The target was a bacterial HMA domain-containing protein: MNTVDLDVQGMSCGSCIAKVTDALKELPGVDAVEVHLATGRVQVRGNFDQGNDPLLSTLQQAGYPARLASGDTLSSQSTEGGGRSCCSRNS

The starting binder was an antibody Fv: VH: QVQLPESGPRLVKPSETLSLTCSVSGESINNVALDWTWIRQHPGKGLEWIGNIDPHGGTDYSPSLKTRLTISIDTSKNQFYLRLNSATAADTAVYYCARREYGWDEDGIFYSAIDVWGQGTTVTVSS VL: DIVMTQSPLSLPVTPGEPASISCRSSQSRRNRAGYRRLDWYLQKPGQSPQLLIYLVSKRFSGVPDRFSGSGSGTYFTLKISRVEAEDVGVYYCMQSIGGLSTFGQGTKVEIK

Folding the sequences together gives this model.
């Protein structure tokens, strides 16, 4: 039973959290998913005998680019993130 | 107090577009914790989910309606809309707009729920 | 495509007695998508639906504690410990997965 932390882009609305959570929970070996909207972090608990690549590929296929989190990314990514919020249209 | 009145023509001719407006009052429609939802109920039948729209215009549509369905949002008017093209008698129903709230419970478990419903409006598709 | 199947479709009850409604999702436990967001709604005669239970077992604000929800995997249950006359109406389960939502067919609860 392992925990994997992911940095996930494009999560700015509640519907995005639902879609990310559901996409990950469809994968074999995933037991629990915790999404932290303010930081863009997703914690996945489960059994990942096949490695972490399925987690990343399923999120990218769902439209949410992701990478494995490192100790440097939590604070240094800054709250403004790389892009504008996806929850804004015709602003 | 949040209210979600539905409005639009109550009679639609076959092949025309069914168009409804939901006017949200008592809160801003532009809230990242909320989705805006259309649901319908055919005469004597159960509830059917139609689709959702989030404040940035992202949509999810029922697969059975997707090819004819457009849901849109105008945050400046605090309204969201339903358009169903090529209407038939099978689209006769009561249409509800509703609010879907996302959040976390006291244990940190993510949830969603349709917690506020409009009164519903009957739309008849008939020649 | 998820299908939600409720049982029974009609449930005549005697006031003061318990009632139980089941809801089964066509999602298999083998798909690892078992249950996720499962809600219960009540539509009283002549009214819009109202939320009763969300997240399988959490009562919505103002919902009496005689209503309880439970379930795991693809099978979910709504129980009313002591039915009251005001509890009549049609009960719907709804599951939300992957941005899609699906209602069950409804269970009509009426006084016999």
């Amino acid at each position: 039973m392992n925990t994997v932390d992911l940095d996930v882009q494009g999560m700015s609305c509640g519907s995005c959290i639902a879609k990310v959570t559901d996409a990950l929970k469809e994968l074999p070996g995933v037991d629990a998913v915790e999404v932290h909207l303010a930081t863009g972090r997703v914690q996945v608990r489960g059994n990942f005998d096949q490695g972490n690549d399925p987690l990343l590929s399923t999120l990218q296929q769902a439209g949410y680019p992701a990478r494995l989190a490192s100790g440097d990314t939590l604070s240094s990514q800054s709250t403004e993130g790389g892009g504008r919020s996806c929850c804004s249209r015709n602003s | 107090q949040v209210q979600l009145p539905e409005s639009g023509p109550r009679l639609v001719k076959p092949s025309e577009t069914l168009s409804l407006t939901c006017s949200v009052s008592g809160e801003s429609i532009n809230n990242v914790a909320l989705d805006w939802t259309w649901i319908r109920q055919h005469p004597g039948k159960g509830l059917e989910w139609i689709g959702n729209i989030d404040p940035h215009g992202g949509t999810d549509y029922s697969p059975s309606l997707k090819t004819r369905l457009t849901i849109s949002i105008d945050t400046s008017k605090n309204q969201f809309y339903l358009r169903l093209n090529s209407a038939t008698a099978a689209d006769t129903a009561v249409y509800y707009c509703a609010r879907r709230e996302y959040g976390w419970d006291e244990d940190g478990i993510f949830y969603s729920a349709i917690d506020v419903w409009g009164q519903g409006t009957t739309v008849t598709v008939s020649s | 495509d998820i299908v939600m199947t409720q049982s029974p479709l009609s449930l005549p009850v005697t006031p003061g007695e318990p009632a139980s409604i089941s809801c089964r999702s066509s999602q298999s436990r083998r798909n690892r998508a078992g249950y996720r967001r499962l809600d219960w709604y009540l539509q009283k005669p002549g009214q819009s639906p109202q939320l009763l239970i969300y997240l399988v077992s959490k009562r919505f604000s103002g919902v009496p504690d005689r209503f309880s929800g439970s379930g795991s995997g693809t099978y979910f249950t709504l129980k009313i410990s002591r039915v009251e006359a005001e509890d009549v109406g049609v009960y719907y389960c709804m599951q939300s997965i992957g941005g899609l939502s699906t209602f069950g067919q409804g269970t009509k609860v009426e006084i016999k």

The site centred on a target helix. The heavy chain covered Cys13, Gly14, Ser15, Ile17, Ala18 and Lys19, plus Cys86 and Cys87 in a loop, while the light chain met Asp22. Binder residues are labelled heavy or light and numbered sequentially along each chain; all others are the target's. Every structure and binding outcome here was computed, not measured. Each design was built on and compared with the best so far, called the template.

The first design changed heavy glycine 57 to glutamate and heavy tyrosine 102 to alanine, and was predicted to diminish binding. Heavy Gly57 had made no stable contact, whereas heavy Tyr102 had rested on Gly14 and Ser15. Losing that ring may have mattered, but the complex could not be modelled reliably.

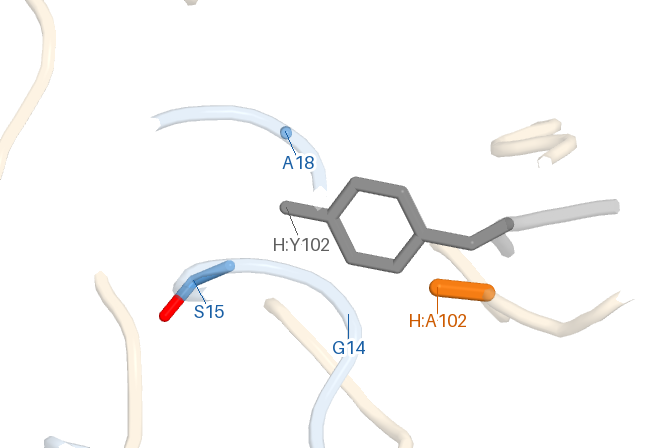
Heavy tyrosine 102 to alanine near Gly14, Ser15 and Ala18, with the old side chain gray, the new one orange and target residues blue. These views use one predicted model apiece and draw its polar contacts as dashes; the text follows the consensus of the predictions, so the two can differ.

Changing heavy aspartate 35 to serine and light isoleucine 97 to aspartate was predicted to be harmless, but no gain, so the template stayed. Heavy Ser35 gave up a faint contact with Ser15, and light Asp97 brought negative charge near Asp22 and Glu26. Any repulsion may have been offset as light Arg36 paired with Glu26 and heavy Tyr102 reached Ala18.

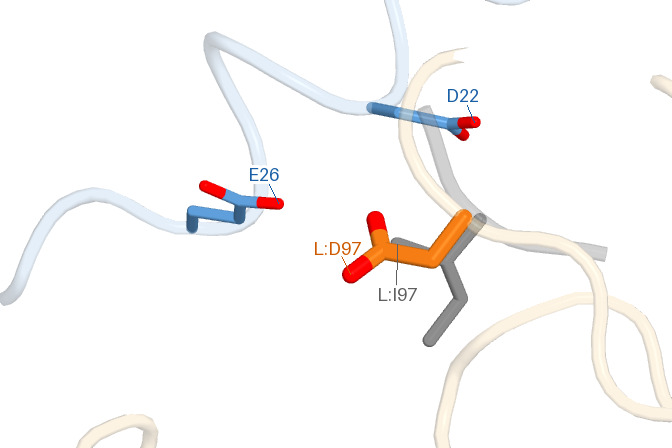
Light isoleucine 97 to aspartate near Asp22 and Glu26.

Light glycine 98 to tryptophan with light glycine 99 to tyrosine had a negative predicted effect. The backbone of light Gly98 had hydrogen-bonded to Asp22, and light Gly99 had grazed Lys19 and Asp22. Two large rings may not have fitted so close to the helix, though no dependable structure emerged to show it.

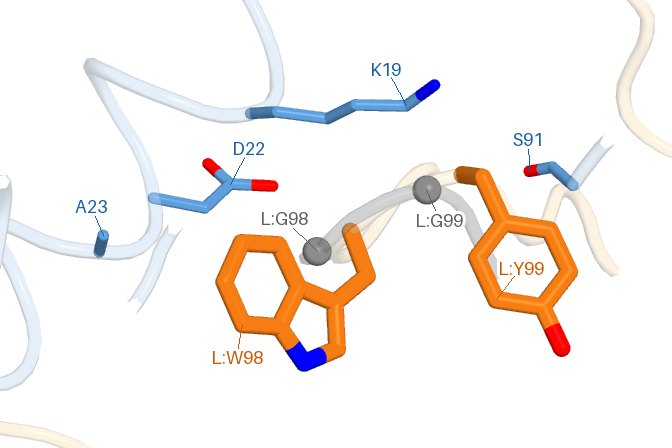
Light glycine 98 to tryptophan and glycine 99 to tyrosine near Lys19, Asp22 and Ala23.

Heavy alanine 33 to methionine with light glycine 34 to alanine was predicted to boost binding greatly, and became the template. Neither original residue had held a contact. Heavy Met33 now laid its flexible, nonpolar chain on Gly14 and Ile17, and light Ala34 brushed Lys25. The antibody also shifted, letting light Arg30 pack on Pro28 and light Asn31 hydrogen-bond to the backbone of Leu27 and Val30. The gain probably reflected this broader interface, and could not be assigned to one change.

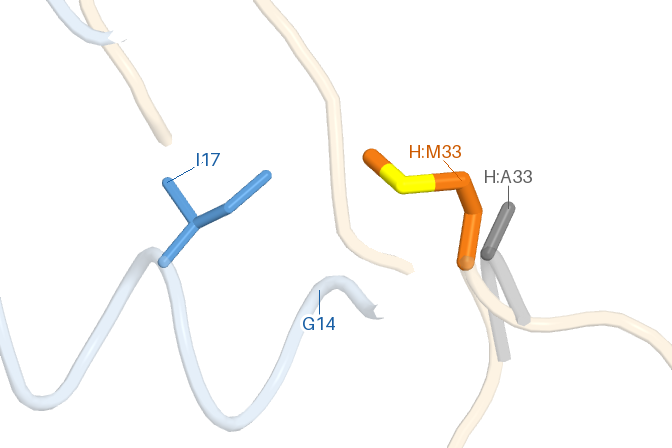
Heavy alanine 33 to methionine near Gly14 and Ile17.

The next design, light arginine 29 to asparagine with light arginine 37 to glutamine, was expected to hurt. The arginines had formed salt bridges with Glu26 and Asp22 respectively, and neither neutral replacement held a contact. Light Ala34 gained packing on Glu26, apparently too little to replace two positive charges facing acidic residues.

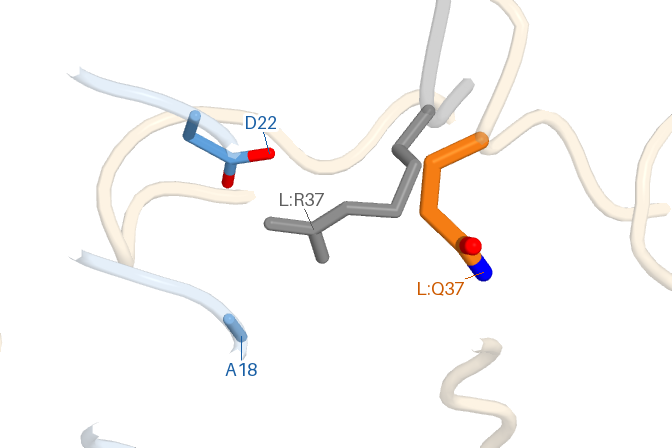
Light arginine 37 to glutamine near Ala18 and Asp22.

Heavy tyrosine 102 to aspartate with light isoleucine 97 to leucine was far inferior by the score. Heavy Tyr102 had covered Gly14, Ser15 and Ala18, but aspartate reached only Gly14. Light Leu97 turned a marginal contact into packing on Asp22. The likelier cost was putting a short, charged group where a broad ring had lain on small, uncharged residues.

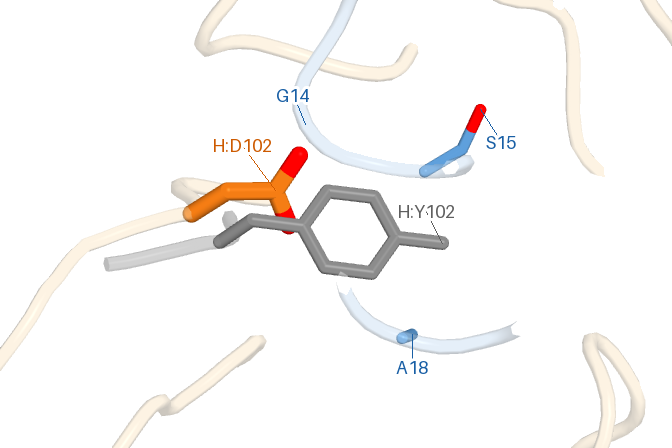
Heavy tyrosine 102 to aspartate near Gly14, Ser15 and Ala18.

Changing heavy aspartate 60 to arginine and heavy phenylalanine 110 to isoleucine was predicted to be very harmful. A salt bridge with Lys19 gave way to two neighbouring positive charges, while heavy Ile110 still touched Ile17 and Ala18. The antibody moved, and light Arg30 and light Asn31 lost their hold on Pro28, Leu27 and Val30. Charge reversal was a plausible cause, though the smaller side chain may have contributed.

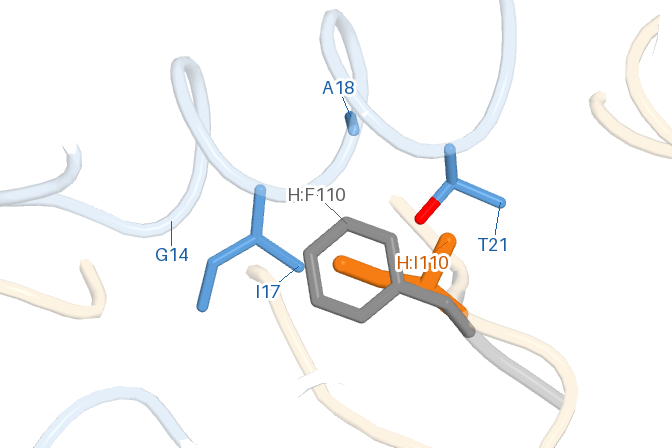
Heavy phenylalanine 110 to isoleucine near Ile17 and Ala18, with the old binder overlaid on the new pose.

For light arginine 29 to serine with light isoleucine 97 to aspartate, the predicted effect was positive, and both changes entered the template. The direct contacts did not explain it: light Ser29 lost the salt bridge to Glu26, and light Asp97 sat near the like-charged Asp22. The benefit may have been indirect. Light Arg36 took over Glu26, as it had in the earlier light Asp97 design, and light Tyr35 gained a backbone hydrogen bond with Lys25, although light Arg37 also drew near that lysine's positive charge.

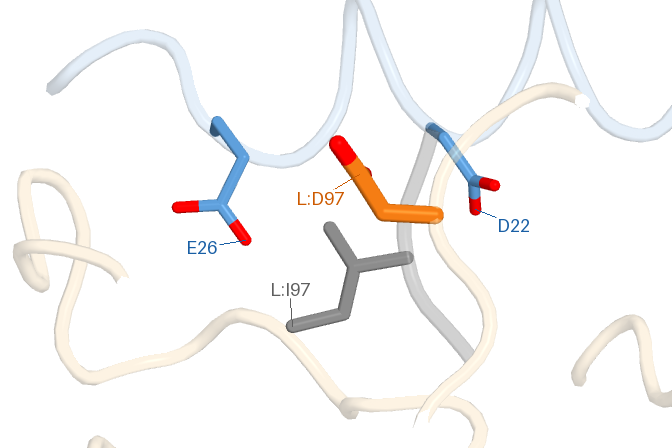
Light isoleucine 97 to aspartate near Asp22 and Glu26.

Heavy valine 32 to isoleucine with light asparagine 31 to aspartate was predicted to diminish binding. Heavy Ile32 kept the packing on Cys13 and the backbone hydrogen bond with Gly14. Light Asp31, however, lost asparagine's hydrogen bonds to the backbone of Lys25, Leu27 and Val30, and the antibody shifted. Aspartate lacks the amide hydrogens that backbone carbonyls accept, which may explain the loss.

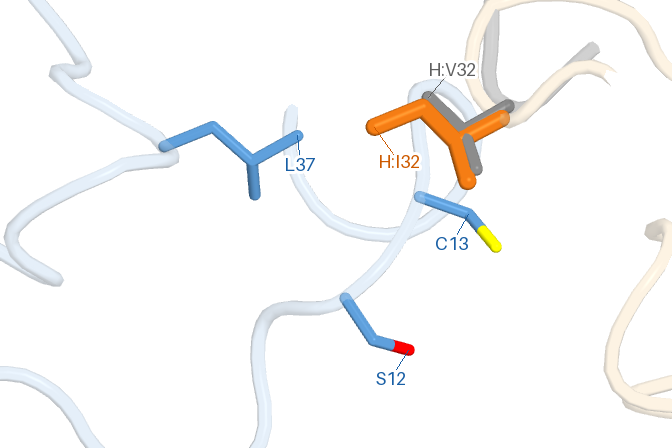
Heavy valine 32 to isoleucine near Ser12, Cys13 and Leu37.

Light arginine 30 to isoleucine with light asparagine 31 to leucine was inferior by the score. Light Ile30 lost only slight contacts with Glu26 and Pro28. Light Leu31, whose side chain cannot hydrogen-bond, merely skimmed Glu26, and light Tyr35 traded its hydrogen bond with Lys25 for packing. This stretch of target backbone seemed to need a polar partner.

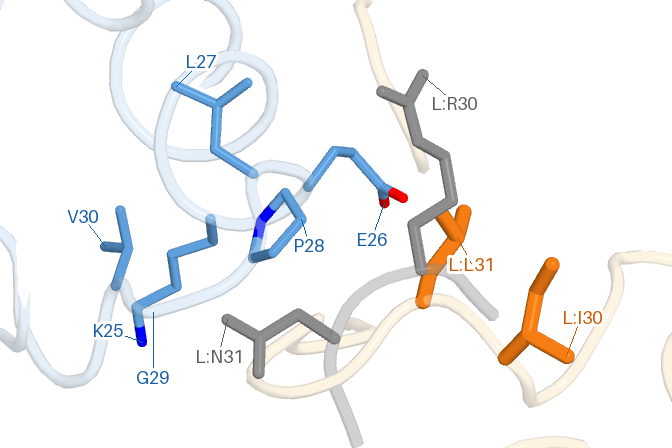
Light arginine 30 to isoleucine and asparagine 31 to leucine near the stretch from Lys25 to Val30.

A design with heavy tyrosine 102 to phenylalanine and heavy phenylalanine 110 to valine was expected to hurt. Heavy Phe102 still covered Gly14, Ser15 and Ala18, and heavy Val110 still met Ile17 and Ala18, so the contacts gave no clear reason. The missing hydroxyl or valine's smaller surface could have been responsible.

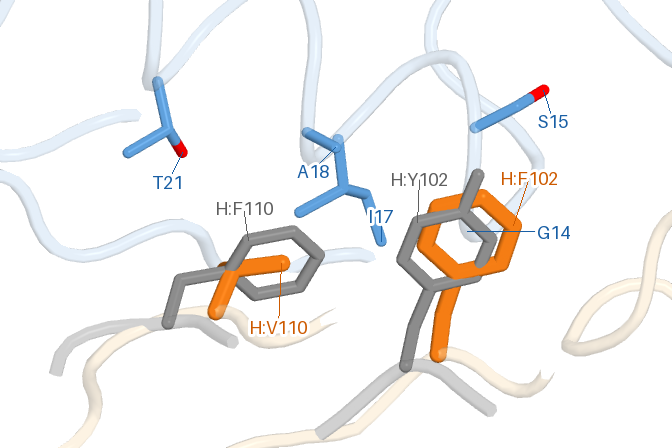
Heavy tyrosine 102 to phenylalanine and phenylalanine 110 to valine near Gly14, Ser15, Ile17 and Ala18.

The predicted effect of heavy aspartate 54 to glycine with heavy phenylalanine 110 to isoleucine was strongly negative. Glycine gave up both packing on Cys13 and a hydrogen bond to Ser15. Heavy Ile110 kept Ile17 and Ala18 and added Gly14, but may have covered them less fully than a flat ring.

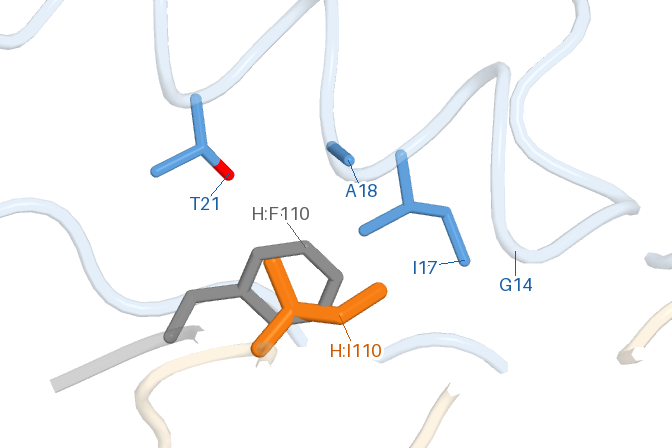
Heavy phenylalanine 110 to isoleucine near Gly14, Ile17, Ala18 and Thr21.

Heavy aspartate 54 to glutamate with heavy glycine 57 to serine left predicted binding about level, and was not kept. The longer heavy Glu54 lost the Ser15 hydrogen bond but packed on Cys87 as well as Cys13. Heavy Ser57, like glycine, made no lasting contact. That hydrogen bond therefore looked replaceable, provided a side chain still met the cysteines.

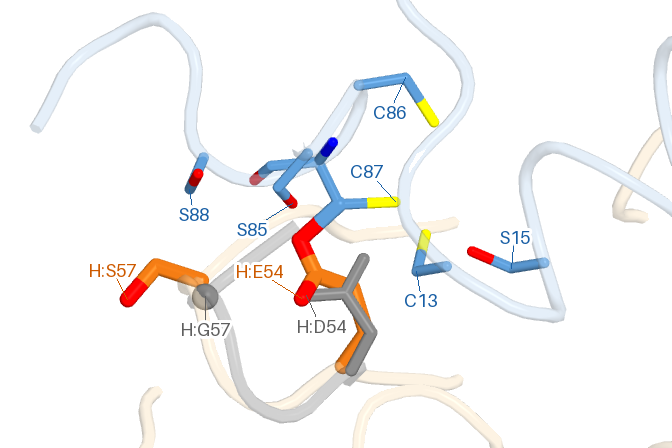
Heavy aspartate 54 to glutamate and glycine 57 to serine near Cys13, Ser15, Cys86 and Cys87.

Heavy aspartate 60 to lysine with light arginine 30 to asparagine was predicted to diminish binding sharply. The Lys19 salt bridge vanished, as did the faint contacts of light Arg30. The antibody shifted, gaining a salt bridge from light Arg32 to target Asp31 but losing contacts with Lys25 and Glu26. As with arginine at heavy position 60, the result suggested that Lys19 needed an acidic partner.

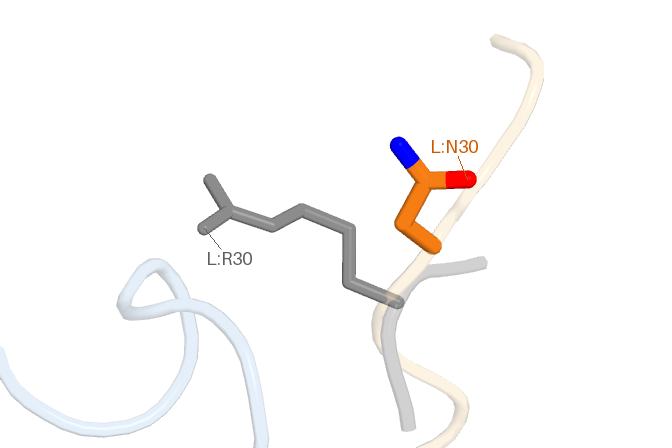
Light arginine 30 to asparagine, with the old binder overlaid on the new pose and no target residue close enough to draw.

Light asparagine 31 to arginine with light tyrosine 35 to phenylalanine was predicted to be harmful. Light Arg31 packed on Glu26 but made none of asparagine's backbone hydrogen bonds, perhaps being too long. Light Phe35 exchanged the Lys25 hydrogen bond for packing on Asp22, Lys25 and Glu26. The antibody moved, and heavy Tyr102 lost Ala18.

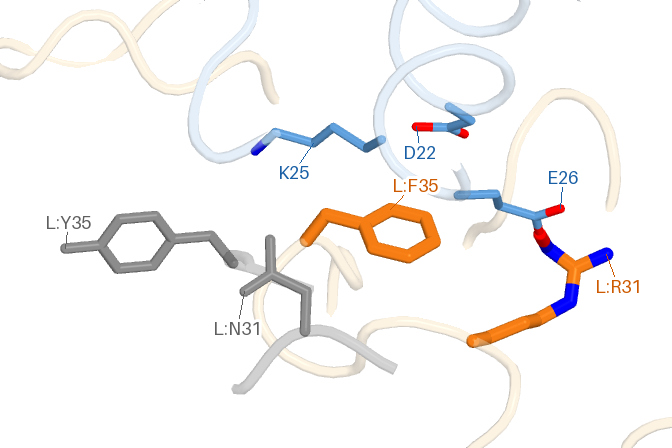
Light asparagine 31 to arginine and tyrosine 35 to phenylalanine near Asp22, Lys25 and Glu26.

The best design carried heavy Met33 with light Ser29, light Ala34 and light Asp97. Its interface was modelled with confidence, and it was predicted to bind far better than the start: VH: QVQLPESGPRLVKPSETLSLTCSVSGESINNVMLDWTWIRQHPGKGLEWIGNIDPHGGTDYSPSLKTRLTISIDTSKNQFYLRLNSATAADTAVYYCARREYGWDEDGIFYSAIDVWGQGTTVTVSS VL: DIVMTQSPLSLPVTPGEPASISCRSSQSSRNRAAYRRLDWYLQKPGQSPQLLIYLVSKRFSGVPDRFSGSGSGTYFTLKISRVEAEDVGVYYCMQSDGGLSTFGQGTKVEIK

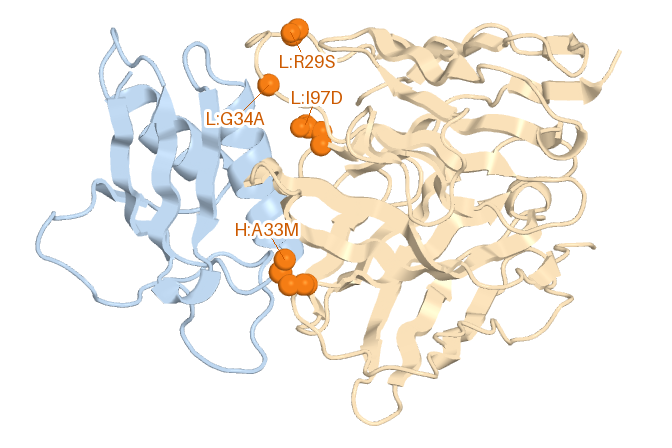
The final complex, with the target pale blue, the binder pale orange and the changed side chains as orange spheres.

The predictions favored broad, largely nonpolar cover over Gly14, Ser15, Ile17 and Ala18, supplied by heavy Met33, Tyr102, Trp104 and Phe110. Beside Cys13 they favored heavy Val32 and either aspartate or glutamate at heavy position 54. Charges were best matched by heavy Asp60 against Lys19, light Arg37 against Asp22 and light Arg36 against Glu26. The backbone from Lys25 to Val30 suited the short, neutral amide of light Asn31, supported by light Ala34 and Tyr35.

Because changes came in pairs, these preferences remained inferences. The predictions argued against shrinking heavy Tyr102 or Phe110, stripping the side chain from heavy position 54, placing positive charge opposite Lys19, replacing light Asn31, and putting large rings at light positions 98 and 99.